Biochemist: A leucine sits on a helix of our target, between an aspartate and a glycine, with a beta strand close by. What protein is this, and what faces it?

Structural biologist: It is an Arm DNA-binding domain-containing protein from Gammaproteobacteria, possibly just one domain, and the binder is a nanobody. Every structure and outcome here comes from a computer's prediction of the interface, with nothing measured at the bench.

Biochemist: The target sequence is: MMLLTELGIRRAKPKSSVYSLKDGKELSLRIEPRGGKLWHFRFYWQGKQQRISLGNYPDVGLLQARQRRDDARTLIANGIN

The starting nanobody is: QVQLQESGGGLVQAGGSLRLSCAASGRTDNILSMGWFRQAPGTEREFVAAIRLSYDRTYYADSVKGRFTISIDKAKNTVYLQMNSLKPEDTAVYYCAAIEKLGATSFVLYWGQGTQVTVSS

Numbering runs sequentially along each chain, without an antibody scheme. How do they meet?

Structural biologist: The nanobody's CDR3 loop pairs, backbone to backbone, with the target strand at Arg51 and Ser53. Its framework and CDR2 cover the target helix from Asp71 to Gly79, where that leucine, Leu75, lies. Each step makes swaps in the parent sequence, the best design so far.

Biochemist: The first step puts aspartate in place of Gly35 in CDR1 and asparagine in place of Arg52 in CDR2. What happens?

Structural biologist: It ranks far lower, and the model finds no convincing way to dock it. Gly35 lies just beside target Leu75, probably a poor place for a charge, while Arg52 supplies a hydrogen bond to the target's Gly79 backbone. Either swap could be responsible.

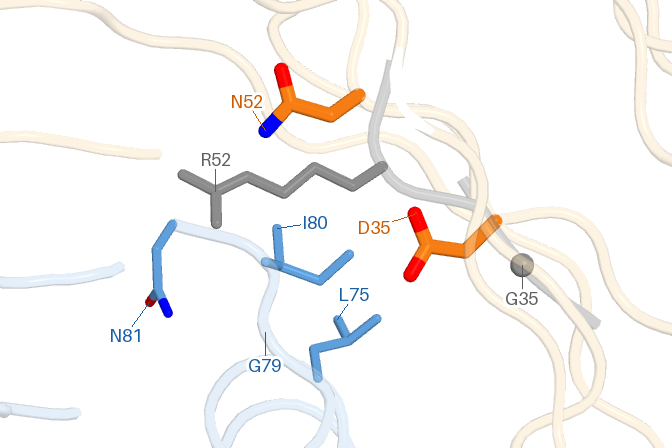
Asparagine at 52 and aspartate at 35 near target Leu75 and Gly79, with old side chains gray, new ones orange and target residues blue. Each close-up shows one of several predicted models, with close polar atoms joined by dashes; the discussion ignores those that don't recur across predictions.

Biochemist: And valine in place of Ser33 in CDR1, with tyrosine in place of Arg52?

Structural biologist: A large predicted gain, making this the parent sequence. Tyr52 rests against target Gly79 without arginine's hydrogen bond, and Val33 grazes Leu75. Glycine leaves the backbone exposed, which may suit a flat ring, though the two swaps share the credit.

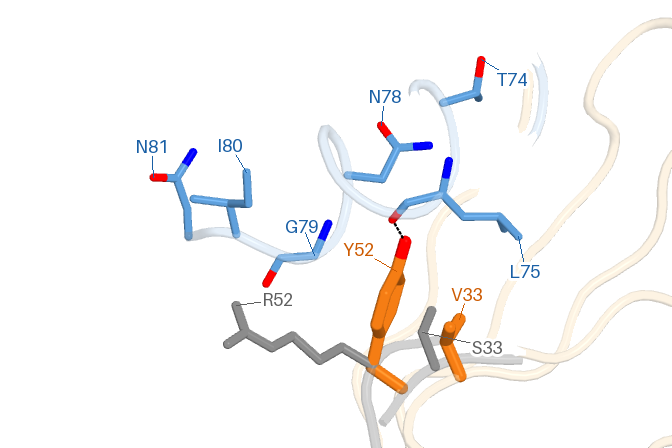
Tyrosine at 52 and valine at 33 beside target Leu75, Asn78 and Gly79.

Biochemist: In CDR3, what about proline in place of Phe107 and isoleucine in place of Val108?

Structural biologist: That is far less likely to bind, by the model. Phe107 lies against target Gln50 and Ile52 and pairs with Arg51 and Ser53. Proline keeps only the Ser53 bond, Ile108 makes scant contact, and binder residues 105 and 106 let go too. Proline lacks an amide hydrogen, so it plausibly unzips the pairing.

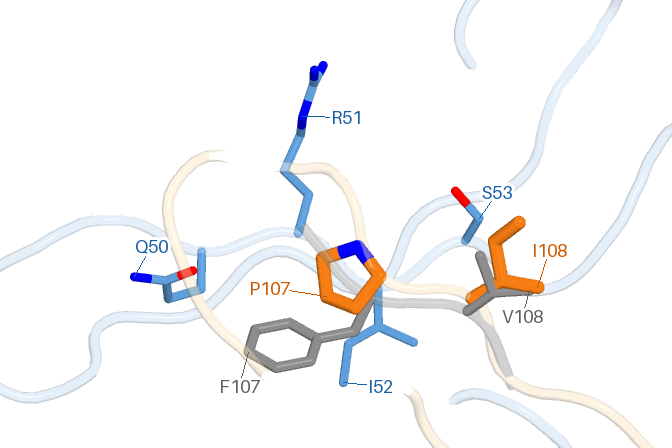
Proline at 107 and isoleucine at 108 along target Gln50 to Ser53.

Biochemist: Next come phenylalanine in place of Tyr52, threonine in place of Ile99, asparagine in place of Ser106 and serine in place of Leu109.

Structural biologist: The predicted loss is large, with no reliable docking. In the parent, Ile99 covers target Leu75 and Ile76, and Leu109 meets Leu54 and Arg68. Making both polar may weaken that greasy patch, but four swaps cannot be untangled.

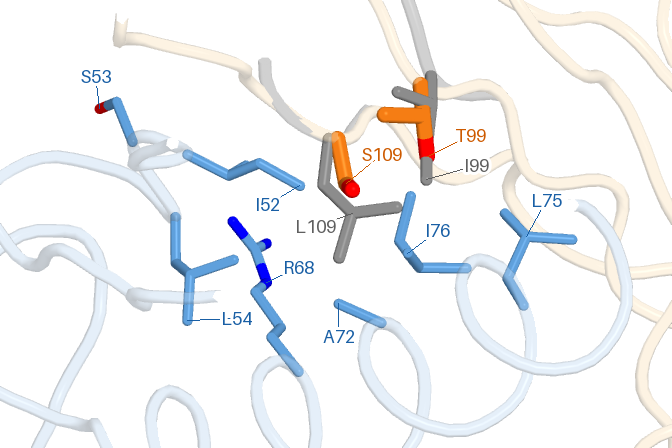
Serine at 109 and threonine at 99 near target Leu54, Arg68, Leu75 and Ile76.

Biochemist: What of glycine in place of Tyr52 and aspartate in place of Leu109?

Structural biologist: It also ranks far lower, again without a trustworthy complex. Glycine removes the ring from target Gly79, and aspartate would bring a charge up to Leu54. Nearby target Arg68 evidently cannot rescue the combination.

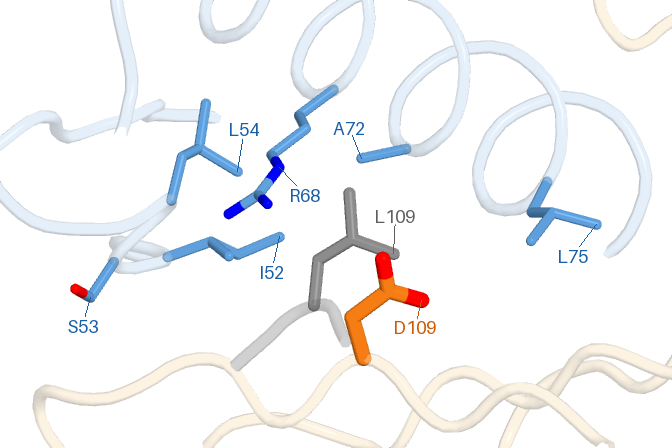
Aspartate at 109 near target Leu54 and Arg68.

Biochemist: Suppose we take methionine in place of Tyr55 in CDR2 and proline in place of Leu109.

Structural biologist: That gives a predicted loss. Met55 only brushes target Gly79, where Tyr55 has no steady contact. Pro109 touches Ile52 but gives up leucine's backbone bond to Ser53, and the loop's bonds to Arg51 vanish. New contacts with target Trp45 apparently fail to make up for the disrupted pairing.

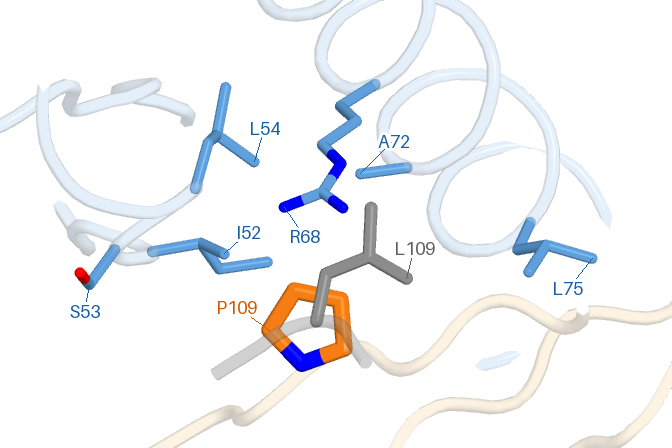
Proline at 109 beside target Ile52, Ser53 and Leu54.

Biochemist: How about aspartate in place of Tyr59, glycine in place of Ser106, tyrosine in place of Phe107 and isoleucine in place of Val108?

Structural biologist: The ranking is about level, so the parent stays. Tyr107 keeps the pairing and adds a hydrogen bond to target Gln50, while Gly106 loses the one to Arg51. Asp59 drops the bond to the target's Asn78 backbone, but binder Arg57 picks it up. Gains and losses may cancel. Isoleucine at 108 looks tolerable, pointing to proline in the earlier pair.

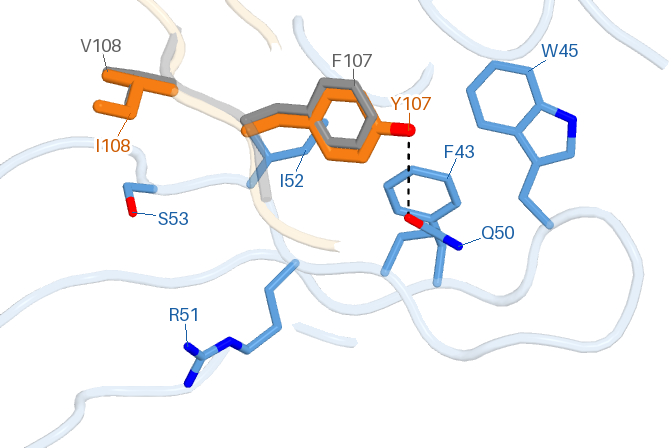
Tyrosine at 107 and isoleucine at 108 against target Gln50, Ile52 and Ser53.

Biochemist: Now phenylalanine in place of Leu32 in CDR1, and asparagine in place of Ser106?

Structural biologist: This ranks higher and becomes the parent sequence. Leu32 has no lasting contact, whereas Phe32 reaches target Ile76 and Gly79. Asn106 hydrogen-bonds to Arg51, as serine does. The added nonpolar contact could help, but neither swap is tested alone.

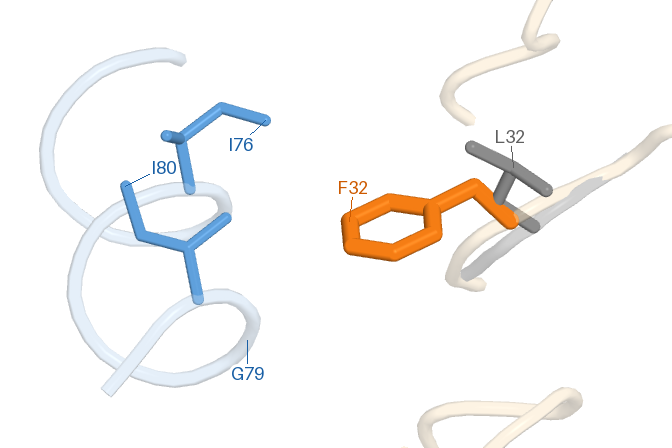
Phenylalanine at 32 near target Ile76, Gly79 and Ile80.

Biochemist: What follows from leucine in place of Tyr59 and valine in place of Leu109?

Structural biologist: A large predicted loss. Leu59 still touches target Asn78. Val109 keeps the Ser53 backbone bond but no longer reaches Leu54 or Arg68. Its branch close to the backbone may fit awkwardly, though the contacts do not settle the cause.

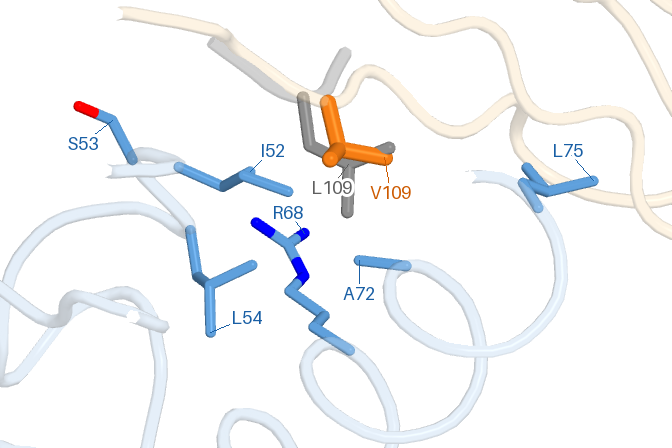
Valine at 109 near target Ser53, Leu54 and Arg68.

Biochemist: And tyrosine in place of Phe32, with serine in place of Tyr59?

Structural biologist: There is little predicted change, and neither is kept. Tyr32 draws back from target Ile76 and Gly79, and Ser59 hardly reaches Asn78. Meanwhile binder Phe47 meets Leu75 and Tyr52 bonds to the Gly79 backbone, perhaps compensating. Position 59 seems not to require a ring.

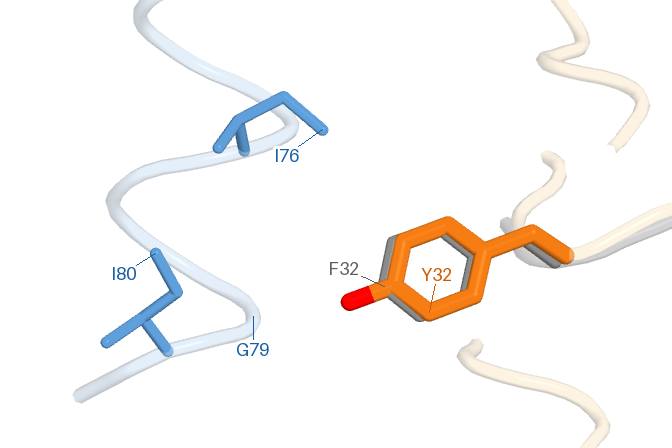
Tyrosine at 32 beside target Ile76 and Gly79.

Biochemist: Within CDR2, what about phenylalanine in place of Ala50 and methionine in place of Tyr52?

Structural biologist: By the model, binding becomes far less likely. Tyr52 in this parent touches target Leu75, Asn78 and Gly79 and bonds to the Leu75 backbone; methionine retains only Gly79. Phe50 takes over that surface, which alanine only skims, but binder Val33 loses Leu75 and Phe32 loses Gly79. The new ring may crowd its neighbours, and it cannot supply tyrosine's hydrogen bond.

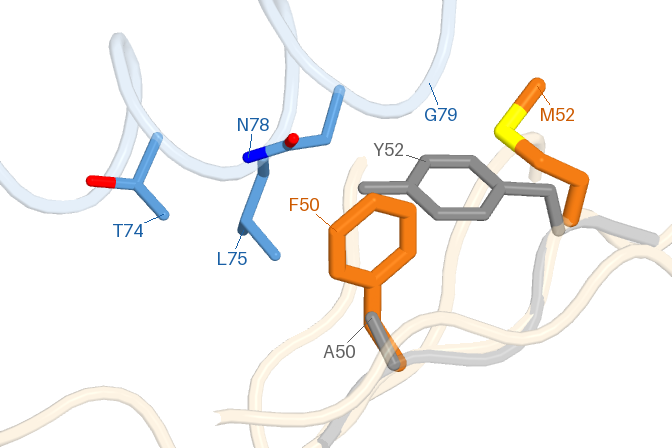
Methionine at 52 and phenylalanine at 50 against target Leu75, Asn78 and Gly79.

Biochemist: Then serine in place of Asn106 and leucine in place of Phe107?

Structural biologist: It ranks lower. Ser106 still bonds to target Arg51, and Leu107 preserves the pairing but trades Gln50 for Phe43. Several binder contacts on the helix fade, including Val33 with Leu75. An aromatic ring at 107 may seat the loop better, although the serine could contribute.

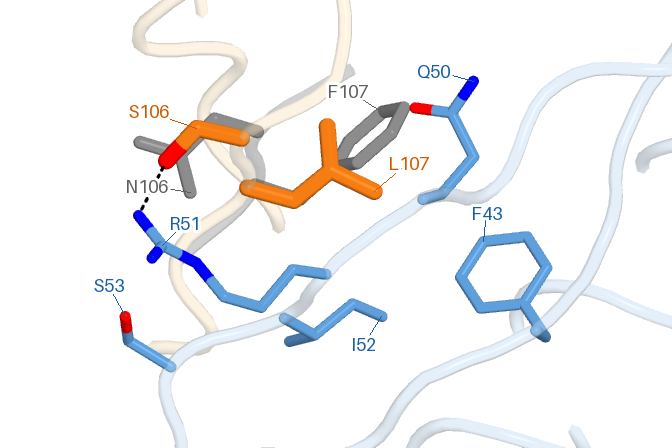
Leucine at 107 and serine at 106 near target Phe43, Gln50, Arg51 and Ile52.

Biochemist: What does histidine in place of both Tyr55 and Leu109 do?

Structural biologist: The design ranks far lower. His55 loses a faint contact with target Gly79. His109 keeps leucine's contacts, adds Asp71 and Ala72, and bonds to the Arg68 backbone. Those additions do not explain the loss; burying a polar ring may cost more than they return.

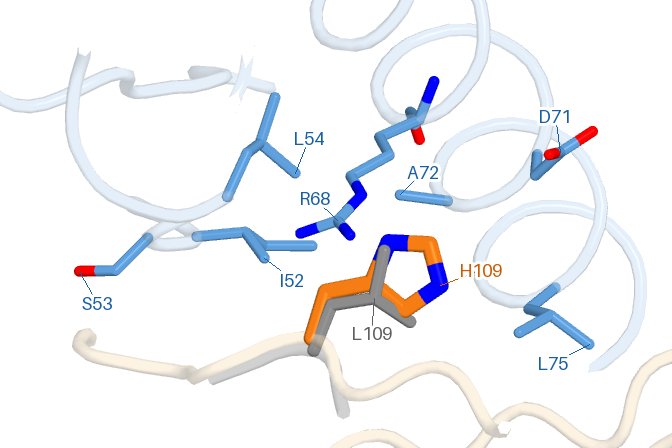
Histidine at 109 among target Leu54, Arg68, Asp71 and Ala72.

Biochemist: Consider leucine in place of Phe32, isoleucine in place of Leu102, asparagine in place of Thr105 and alanine in place of Leu109.

Structural biologist: That is more likely to bind, by the model, and all four carry forward. Asn105 gives up threonine's contact with target Lys48 but hydrogen-bonds to Gln50, amide to amide. Leu32 and Ile102 make no steady contact. Ala109 keeps only the Ser53 backbone bond, while framework Trp111 gains a bond to Asp71, perhaps using the freed room. No single swap earns the credit, but Phe32 and Leu109 are dispensable here.

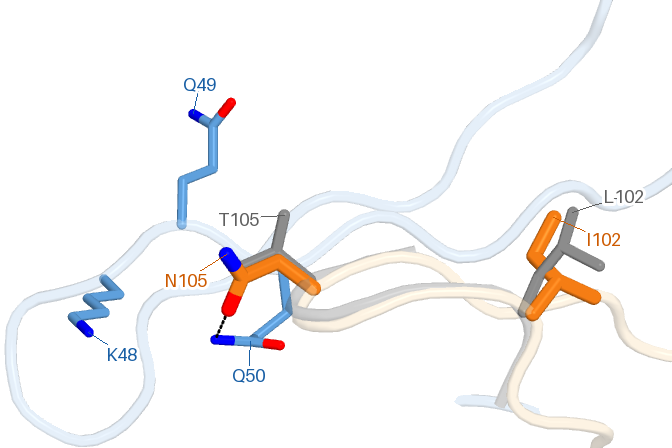
Asparagine at 105 and isoleucine at 102, with target Lys48, Gln49 and Gln50.

Biochemist: What about alanine in place of Val33, arginine in place of Tyr52, serine in place of Asn106 and alanine in place of Phe107?

Structural biologist: The result is a predicted loss. Ala33 no longer touches target Leu75, and Arg52 shifts from Leu75 and Asn78 toward Ile80. Ser106 loses the Arg51 hydrogen bond, and Ala107 pairs with the strand without covering Gln50 or Ile52. Backbone pairing probably needs side-chain support.

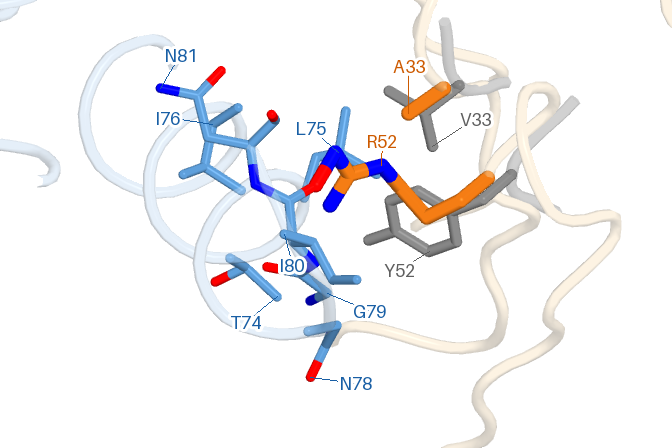
Arginine at 52 and alanine at 33 near target Leu75, Asn78, Gly79 and Ile80.

Biochemist: And leucine in place of Tyr55, with serine in place of Val108?

Structural biologist: It holds roughly steady, leaving the parent unchanged. Leu55 lacks the bond Tyr55 now makes to the target's Gly79 backbone, Ser108 sits more loosely than valine on Ser53, and binder Tyr59 loses its bond to Asn78. These contacts appear to be secondary.

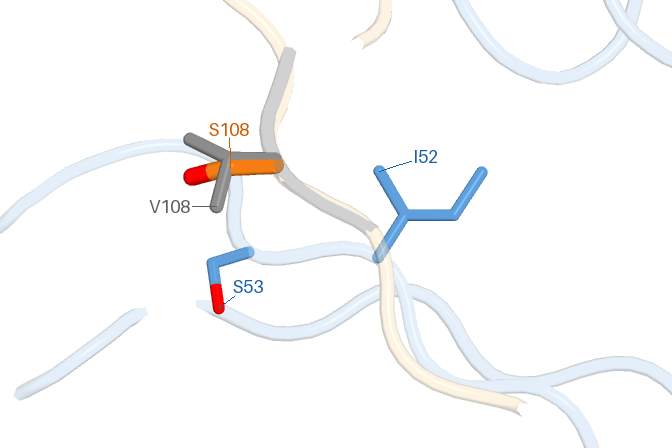
Serine at 108 beside target Ile52 and Ser53.

Biochemist: How does tryptophan in place of Ile99 fare, with leucine in place of Val108?

Structural biologist: It brings a large predicted loss. Leu108 touches target Ser53 much as valine does. Trp99 keeps Leu75 and Ile76 and adds Phe43, Ile52 and Ala72, but binder Val33 loses Leu75. Since 108 tolerates other swaps, I suspect tryptophan overfills the space between strand and helix.

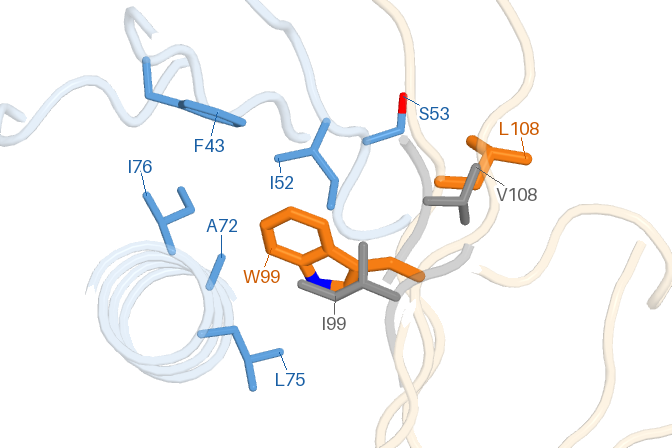
Tryptophan at 99 and leucine at 108 among target Phe43, Ile52, Ser53, Leu75 and Ile76.

Biochemist: Which design comes out best overall?

Structural biologist: The one with Val33, Tyr52, Ile102, Asn105, Asn106 and Ala109, with Leu32 restored. It ranks far higher than the start and has a confidently predicted interface. Its sequence is: QVQLQESGGGLVQAGGSLRLSCAASGRTDNILVMGWFRQAPGTEREFVAAIYLSYDRTYYADSVKGRFTISIDKAKNTVYLQMNSLKPEDTAVYYCAAIEKIGANNFVAYWGQGTQVTVSS

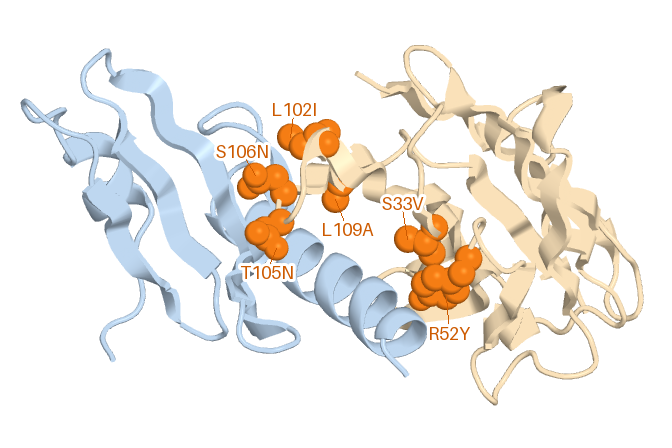
The final complex, with the target pale blue, the binder pale orange and side chains that differ from the start as orange spheres.

Biochemist: So what does this target want from a binder?

Structural biologist: The predictions favor unbroken backbone pairing from binder positions 105, 107 and 109 to target Arg51 and Ser53. They support it with an aromatic ring at 107 over Gln50 and Ile52, and asparagines at 105 and 106 bonding to Gln50 and Arg51. On the helix, they favor moderate nonpolar side chains at 33 and 99 against Leu75, and tyrosine at 52 across Leu75, Asn78 and Gly79. Framework Phe37, Arg45 and Trp111 surround target Asp71, though none is varied. Alanine or leucine suits 109, while 32, 55, 59 and 108 allow some latitude. With the caveat that swaps always come in groups, the predictions argue against proline in the paired strand, polar residues or valine at 109, charge at 35, and bulky rings at 50 or 99, even when they add contacts.